# Side-chain swaps in a nanobody directed at holo-[acyl-carrier-protein] synthase

The nanobody covered a largely helical surface of holo-[acyl-carrier-protein] synthase from Ramlibacter, where aromatic and aliphatic side chains lay among charged ones, with strand and loop residues completing the site.

Target sequence: MWATLPAVVGLGIDLVHIPRIEESLRAFGDAFATRLFTEREQADARAVPGREAEGFALRFAVKEATIKALSLSDDGVNWREMEVVAGTGGACRLVLHGVARDKARELGVARALVCWSHEGAYAMATVAAVSDTVGSGR

Starting nanobody: EVQLVESGGGLVQAGESLRLSCAASGSIPKPHYMGWYRQPPGKQREGVAAIFIGGPTIYAESVKGRFAISKANAKNTVYLQMNSLRPEDTAVYYCKVSTRTGRYWGQGTQVTVSS

The predicted pose of the binder on its target:
């Protein structure tokens, strides 16, 4: 073979209706926010006044997409362990902690690539789990 | 049209338990959210517990450790187990189910906790 390319070993997408996140924030307040999001994620989601529900919905979509990309079970994953970190230029990255990180390592995932967007009442995210080497089970 | 029907409410003494059930009269395609809300006398409706499908359960701080939400997929039913009940848990309890295209509410069931 003339080149070794990283392989996508998992892929997830999720679409989130922003008003549902807004309703959850209204109904449960900090219980919703602290159960699913780290302190950094909450601060970042609230950084633009008046668009907090959108910020939370985008991060919610990333976490859902991550669960799909890594085939995580509801029982085995603390959602705060799939931490979304805002970057420059509207980019974001995914930092895995604890059990989520251990599971990714077992699957041979070297990094996760994240893309997100919103339009109208919807937030969407995709997550690609990428290995170090082609054909590695690690 | 799908209707949600709550049952299991009633009058109990403080410290006792109740289990609320919420059953759909028809098929609800691919629910994303199932939750319990309550409206105490003279107060606004507040969230109690929720399941985000594919995600965690969430509880209001006032009920955490005492209440447990669960679902029975085969029966299309969501439950609220309420332990160590207090007089301040007195309220009308409503279930809610949301899908991508719709929201469904029950008519409510009364829970009254005497001291």
């Amino acid at each position: 073979m003339w080149a070794t390319l990283p392989a996508v070993v998992g892929l997830g997408i999720d679409l989130v209706h922003i008003p549902r996140i807004e309703e959850s924030l209204r109904a449960f307040g900090d219980a919703f926010a602290t159960r699913l999001f780290t302190e950094r994620e909450q601060a970042d989601a609230r950084a633009v006044p008046g668009r907090e529900a959108e910020g939370f919905a985008l991060r919610f979509a990333v976490k859902e997409a991550t669960i799909k990309a890594l085939s995580l079970s509801d029982d085995g994953v603390n959602w705060r362990e799939m931490e979304v970190v805002a970057g420059t230029g509207g980019a974001c990255r995914l930092v895995l902690h604890g059990v989520a990180r251990d599971k990714a390592r077992e699957l041979g995932v070297a990094r996760a690539l994240v893309c997100w967007s919103h339009e109208g009442a919807y937030a969407m995210a995709t997550v690609a789990a990428v290995s170090d080497t082609v054909g590695s089970g690690r | 049209e799908v209707q949600l029907v709550e049952s299991g409410g009633g009058l109990v003494q403080a410290g006792e338990s109740l289990r609320l059930s919420c059953a759909a009269s028809g098929s609800i395609p691919k629910p994303h959210y199932m939750g319990w809300y309550r409206q105490p006398p003279g107060k606004q409706r507040e969230g109690v517990a929720a399941i985000f499908i594919g995600g965690p359960t969430i509880y209001a701080e006032s009920v955490k450790g005492r209440f447990a939400i669960s679902k029975a997929n085969a029966k299309n039913t969501v439950y609220l187990q309420m332990n160590s009940l207090r007089p301040e848990d007195t309220a009308v309890y409503y279930c809610k189910v949301s899908t991508r295209t719709g929201r469904y509410w029950g008519q409510g069931t009364q829970v009254t906790v005497s001291s």

Every structure and outcome here was computed, and none came from a binding measurement. Numbering runs sequentially along each chain and follows no antibody scheme.

Initially, the binder's CDR2 loop rested on target F28, A31, F32, R35, L36, F60 and W79. Its framework Y37 met target A27, and its CDR3 K96 formed a salt bridge with target E23. Each round modified the current lead, the best design up to that point.

## Round 1: P56→E and I58→F

Both swaps fell in CDR2, where P56 lay against target R35, L36 and W79, and I58 against F28, A31, F32, R35 and L36. The modelled interface deteriorated, and the pair was dropped. F58 reached the same partners, but E56 only grazed target R35 and N78. The binder shifted and lost its salt bridge to target E23, perhaps because glutamate replaced proline's nonpolar packing poorly.

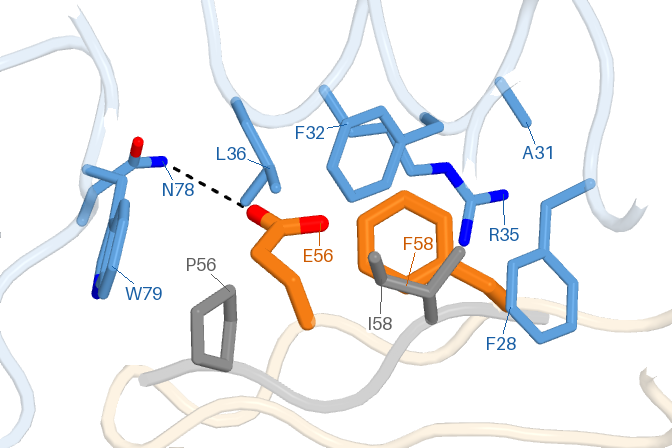
I58→F and P56→E (old side chains gray, new ones orange) with target F28, F32, R35 and W79 (blue). Throughout, dashed lines are the polar contacts of just the one model drawn; some don't hold up in repeat predictions, and the text doesn't count them.

## Round 2: I58→V and T99→K

Binder I58, on the patch around target F28, was shortened, and T99 in CDR3, which had no stable partner, became lysine. The combination was predicted to be neutral and was not kept. V58 gave up only target L36, and K99 found no partner, suggesting that isoleucine's extra carbon was dispensable.

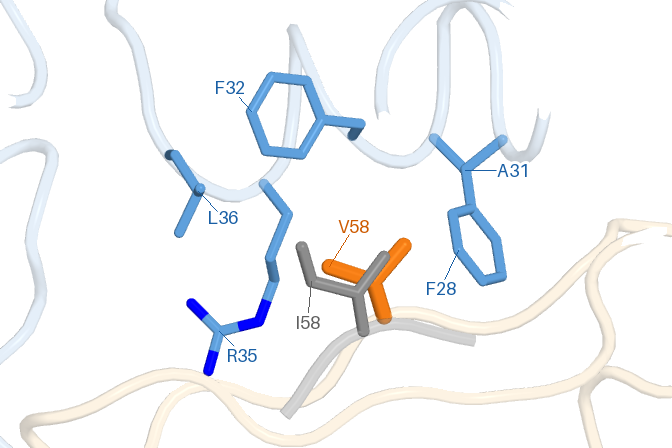
I58→V with target F28, A31, F32, R35 and L36.

## Round 3: I53→T and S98→G

Neither I53 in CDR2 nor S98 in CDR3 had touched the target consistently. Predicted binding was essentially unchanged, so the starting design remained the current lead. T53 met target I67 and made a backbone hydrogen bond to W79, gains possibly offset by binder P56 leaving target R35.

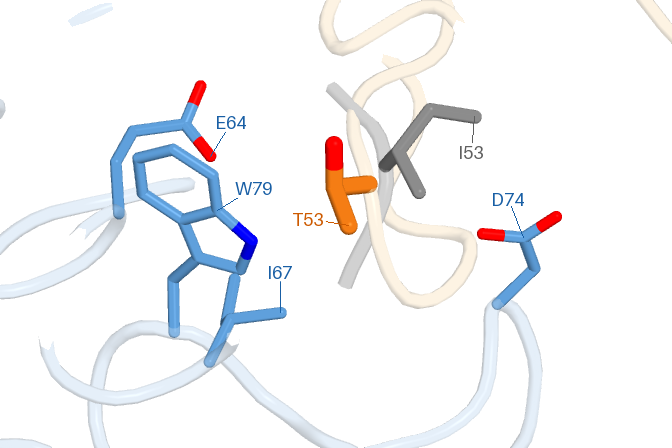
I53→T with target E64, I67, D74 and W79, the old binder superimposed on the new pose.

## Round 4: H32→F and I53→R

H32 in CDR1 had only brushed target R20, and binder I53 lacked a steady partner. The swaps were predicted to improve binding, and this design became the current lead. Binder F32 settled against target R20, I21 and F60. R53 formed salt bridges with target D14 and E64 and a hydrogen bond to the L15 backbone. Both nonpolar burial and charge pairing plausibly helped, although their shares could not be separated.

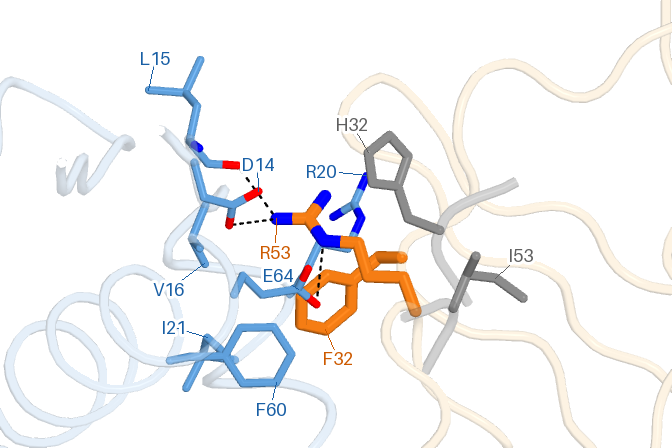
H32→F and I53→R with target D14, L15, R20, I21, F60 and E64.

## Round 5: R53→H and T57→A

In CDR2, R53 had bridged target D14 and E64, while the T57 backbone hydrogen-bonded to target R35. The predicted effect was negative, and the current lead stood. H53 scarcely reached target E64, and A57 kept only marginal contact with R35. Histidine, shorter and mostly uncharged, probably could not serve the acidic pair as arginine had.

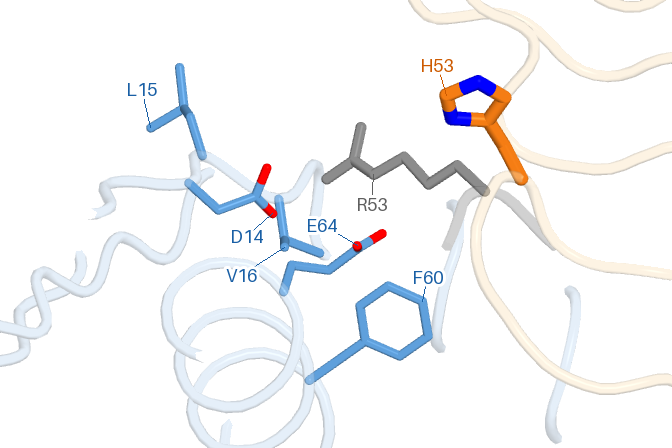
R53→H with target D14, L15, V16, F60 and E64.

## Round 6: T57→W, S98→D and R100→S

Binder T57, S98 and R100 had hydrogen-bonded to target R35, R20 and the L15 backbone, respectively. By the model, the variant was less likely to bind, and it was discarded. W57 preserved the backbone bond, but in CDR3, D98 only skimmed target R20 and S100 disengaged. The binder moved, and its F32 left target I21 and F60, so looser CDR3 anchoring may have disturbed nearby packing.

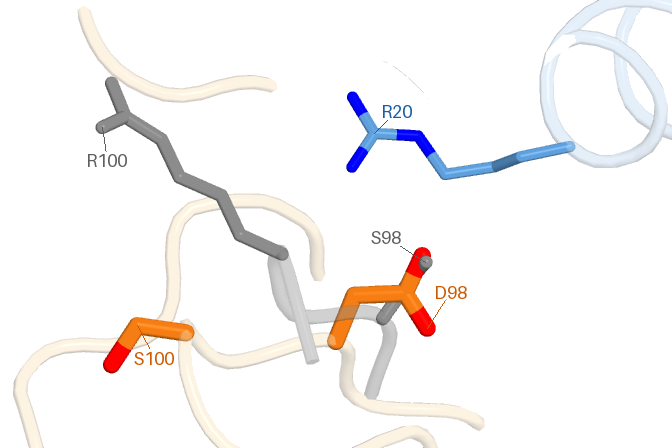
R100→S and S98→D with target R20, the old binder superimposed on the new pose.

## Round 7: F52→S, I58→M and Y59→L

Within CDR2, F52 had contacted target S24, F32 and F60, I58 had covered the adjoining patch, and Y59 had lightly touched F28 and A31. The modelled interface deteriorated sharply, and none of the swaps was retained. The binder could not be placed reliably, leaving its new contacts unknown. Removing the aromatic ring at position 52 was one plausible cause.

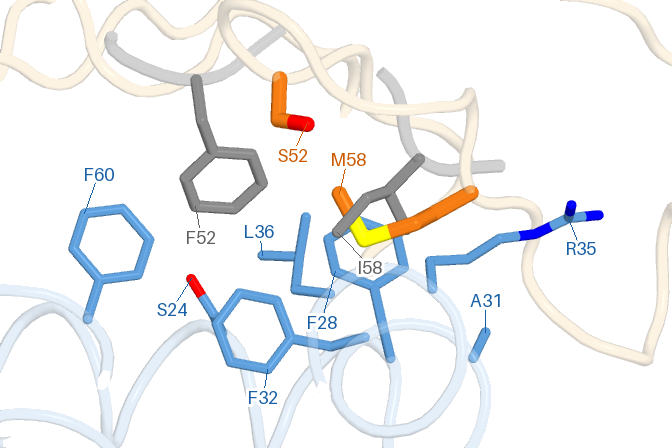
I58→M and F52→S with target S24, F28, F32, L36 and F60.

## Round 8: P56→Y, Y59→D and R103→I

Binder P56 had rested on target L36 and W79, with Y59 at the fringe of the interface. R103 in CDR3 had paired with target E23 while lying near the like-charged R20. These swaps were predicted to be deleterious and were set aside. Y56 spread over target R35 and V77 to W79, hydrogen-bonding to the V77 and N78 backbones, whereas D59 and I103 made little contact. Losing the salt bridge and some packing by binder F52 and I58 may have outweighed the gains.

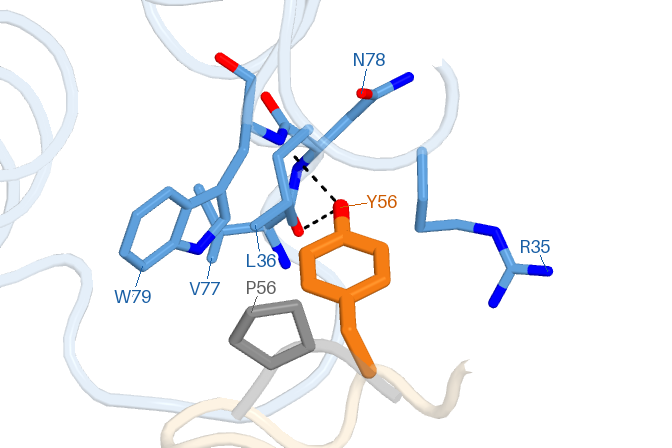
P56→Y with target R35, L36, V77, N78 and W79.

## Round 9: F52→Y, I58→V and R103→N

Binder F52 had lain against target S24, F32 and F60, I58 on the F28 patch, and R103 against R20 and E23. The modelled interface improved, and all three swaps entered the current lead. Y52 kept the ring's packing and added a hydrogen bond to target S24, while V58 released L36. N103 surrendered the salt bridge but removed a positive charge beside target R20. Since valine had appeared neutral in round 2, the new hydroxyl or the reduced repulsion seemed the likelier explanation.

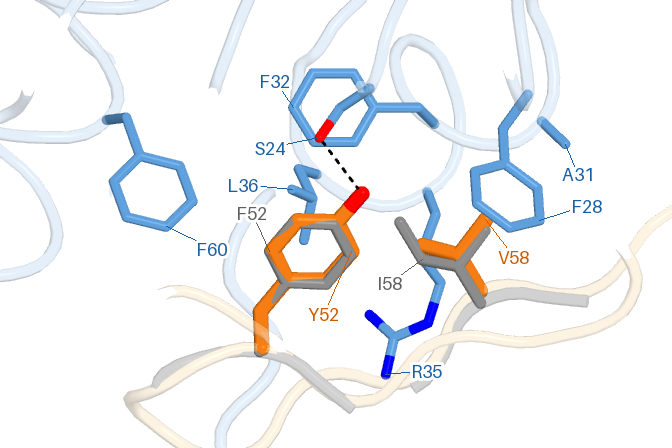
I58→V and F52→Y with target S24, F28, F32, L36 and F60.

## Round 10: F32→W and P56→A

Binder F32 had engaged target R20, I21 and F60, and binder P56 had met L36 and W79. The predicted effect was strongly negative, so both original residues stayed. W32 kept the same partners, but A56 touched only target R35. Binder R53 also lost its bond to target L15 and its packing against E64. The larger ring may have displaced its neighbours, or alanine may have loosened CDR2.

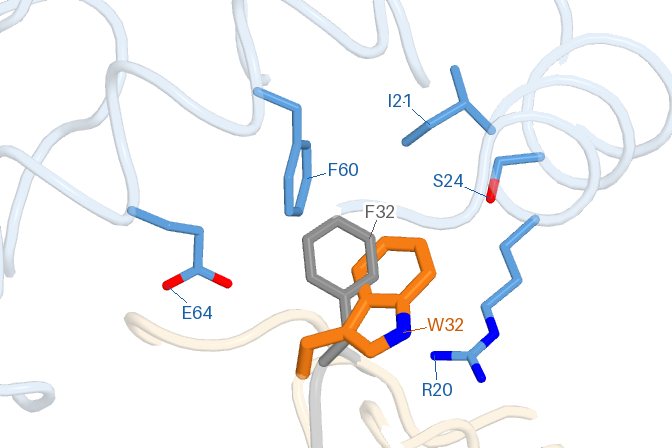
F32→W with target R20, I21, S24, F60 and E64, the old binder superimposed on the new pose.

## Round 11: Y52→L and T57→W

Binder Y52 had bonded to target S24 and leaned on F32 and F60, while the T57 backbone held R35. The model made this variant far less likely to bind, and it was rejected. L52 touched target F32 and L36 but no longer S24 or F60. Because W57 retained the backbone bond, the missing tyrosine was the more probable cause.

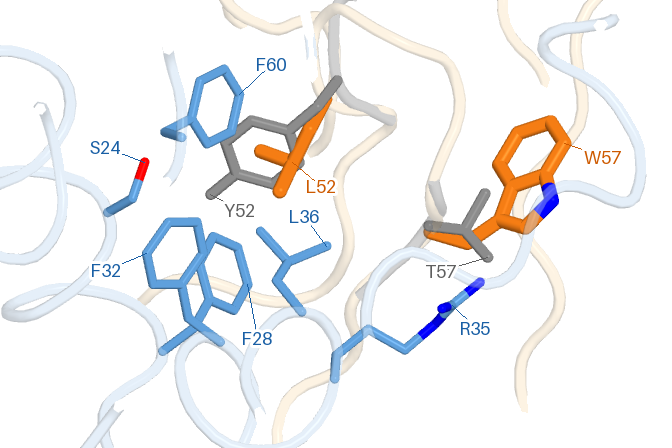
Y52→L and T57→W with target S24, F32, R35, L36 and F60.

## Round 12: P56→E, T57→E and S98→E

Glutamate replaced binder P56, which had contacted target L36 and W79, and binder T57 and S98, which had bonded to R35 and R20. Together the swaps were predicted to impair binding severely, leaving the current lead in place. E56 gained a salt bridge to target R35 and E57 kept the backbone bond, but E98 sat near the acidic target E23. That repulsion may have contributed to a shifted pose, in which binder Y52 lost its bond to target S24.

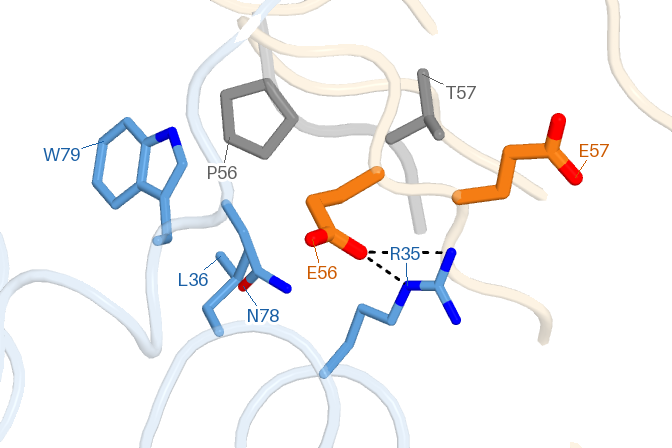
P56→E and T57→E with target R35, L36, N78 and W79.

## Round 13: T99→K, R100→G and G102→V

In CDR3, the T99 backbone had bonded to target R20, which G102 only grazed. R100 had made backbone bonds to target H17 and R20 and lain against H17 and Y122. The set was predicted to be beneficial and was carried forward. G100 kept both backbone bonds and binder T101 gained contact with target H17, but K99 had no stable partner, V102 remained peripheral and S98 lost its bond to R20. These contacts did not readily explain the gain.

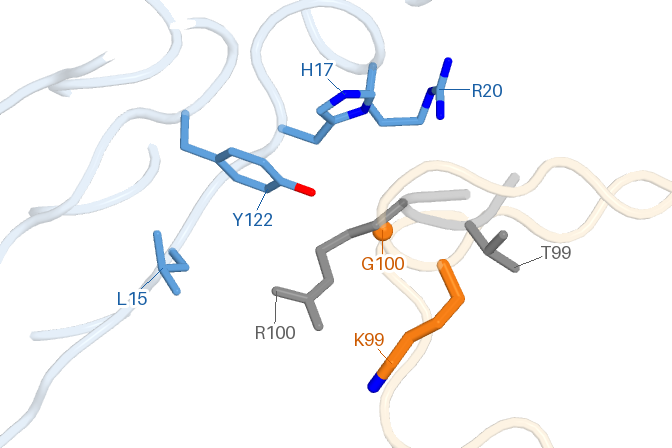
R100→G and T99→K with target L15, H17, R20 and Y122.

## Round 14: Y52→S, S98→D and N103→W

Binder Y52 had engaged target S24, F32 and F60, S98 had brushed R20 and E23, and N103 now hydrogen-bonded to E23. A large deterioration of the modelled interface followed, and the variant was dropped. D98 formed a salt bridge with target R20 and W103 lay against H17 and R20, but S52 was nearly out of contact. The binder shifted toward target D74, and its F32 left R20 and I21. The new contacts apparently could not replace the aromatic packing.

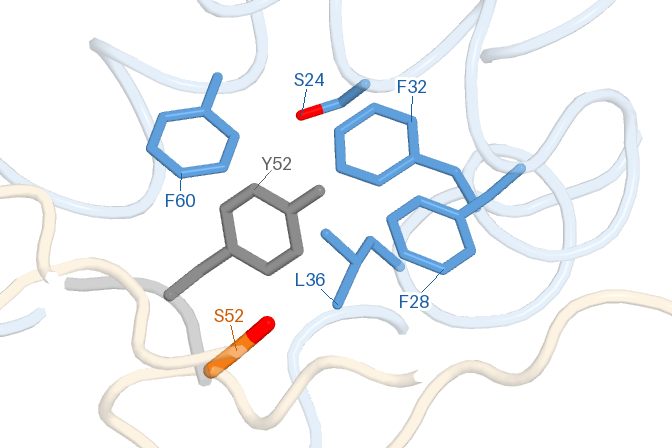
Y52→S with target S24, F28, F32, L36 and F60.

## Round 15: Y52→W, S98→N and N103→I

The same binder positions changed again: Y52 on target S24, F32 and F60, S98 near R20, and N103 bonded to E23. The swaps were predicted to be strongly deleterious, and the current lead was retained. W52 kept tyrosine's contacts and added target F28, while N98 and I103 met R20. However, position 103 no longer bonded to target E23, and binder R53 and G54 lost hydrogen bonds to L15 and E64. The bulkier ring may have pushed the adjacent CDR2 residues out of place.

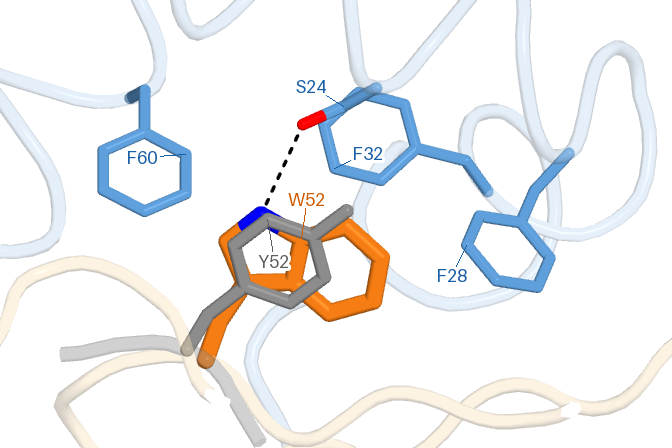
Y52→W with target S24, F28, F32 and F60.

## The final design and what the target favored

The best design was that of round 13, which combined H32→F, F52→Y, I53→R, I58→V, T99→K, R100→G, G102→V and R103→N. Its interface was modelled with confidence, and it was predicted to be far more likely to bind than the start.

Final nanobody: EVQLVESGGGLVQAGESLRLSCAASGSIPKPFYMGWYRQPPGKQREGVAAIYRGGPTVYAESVKGRFAISKANAKNTVYLQMNSLRPEDTAVYYCKVSKGTVNYWGQGTQVTVSS

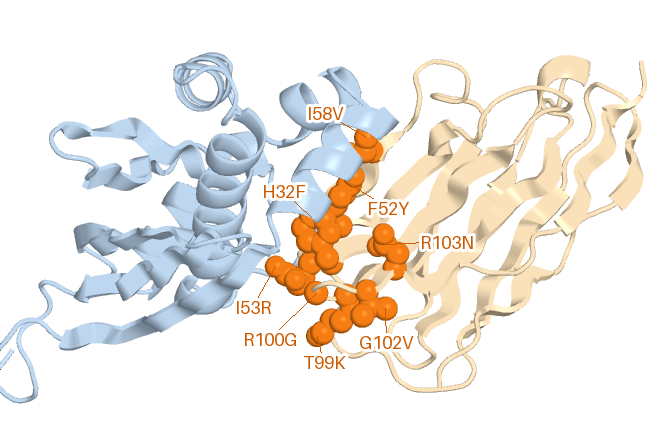
The final complex, with the target pale blue, the binder pale orange and side chains that differ from the start as orange spheres.

The predictions favored a nonpolar core flanked by specific polar contacts. The core comprised phenylalanine at binder position 32, against target I21 and F60, tyrosine at 52, against target F32 and F60 and bonded to S24, and valine or isoleucine at 58, on the F28 patch. Proline at 56 covered target L36 and W79. Around these, binder R53 paired with target D14 and E64, and binder K96 and N103 engaged E23. Binder positions 54, 57 and 100 bonded through their backbones, and position 100 needed no side chain.

The models disfavored designs with serine, leucine or tryptophan at binder position 52, tryptophan at 32, histidine at 53, an acidic residue at 98, or any tested replacement of P56 or T57. Because swaps always came in groups, these preferences remained inferences. Across the rounds, added contacts were generally not predicted to help when they came at the expense of the aromatic core or the bonds around binder R53.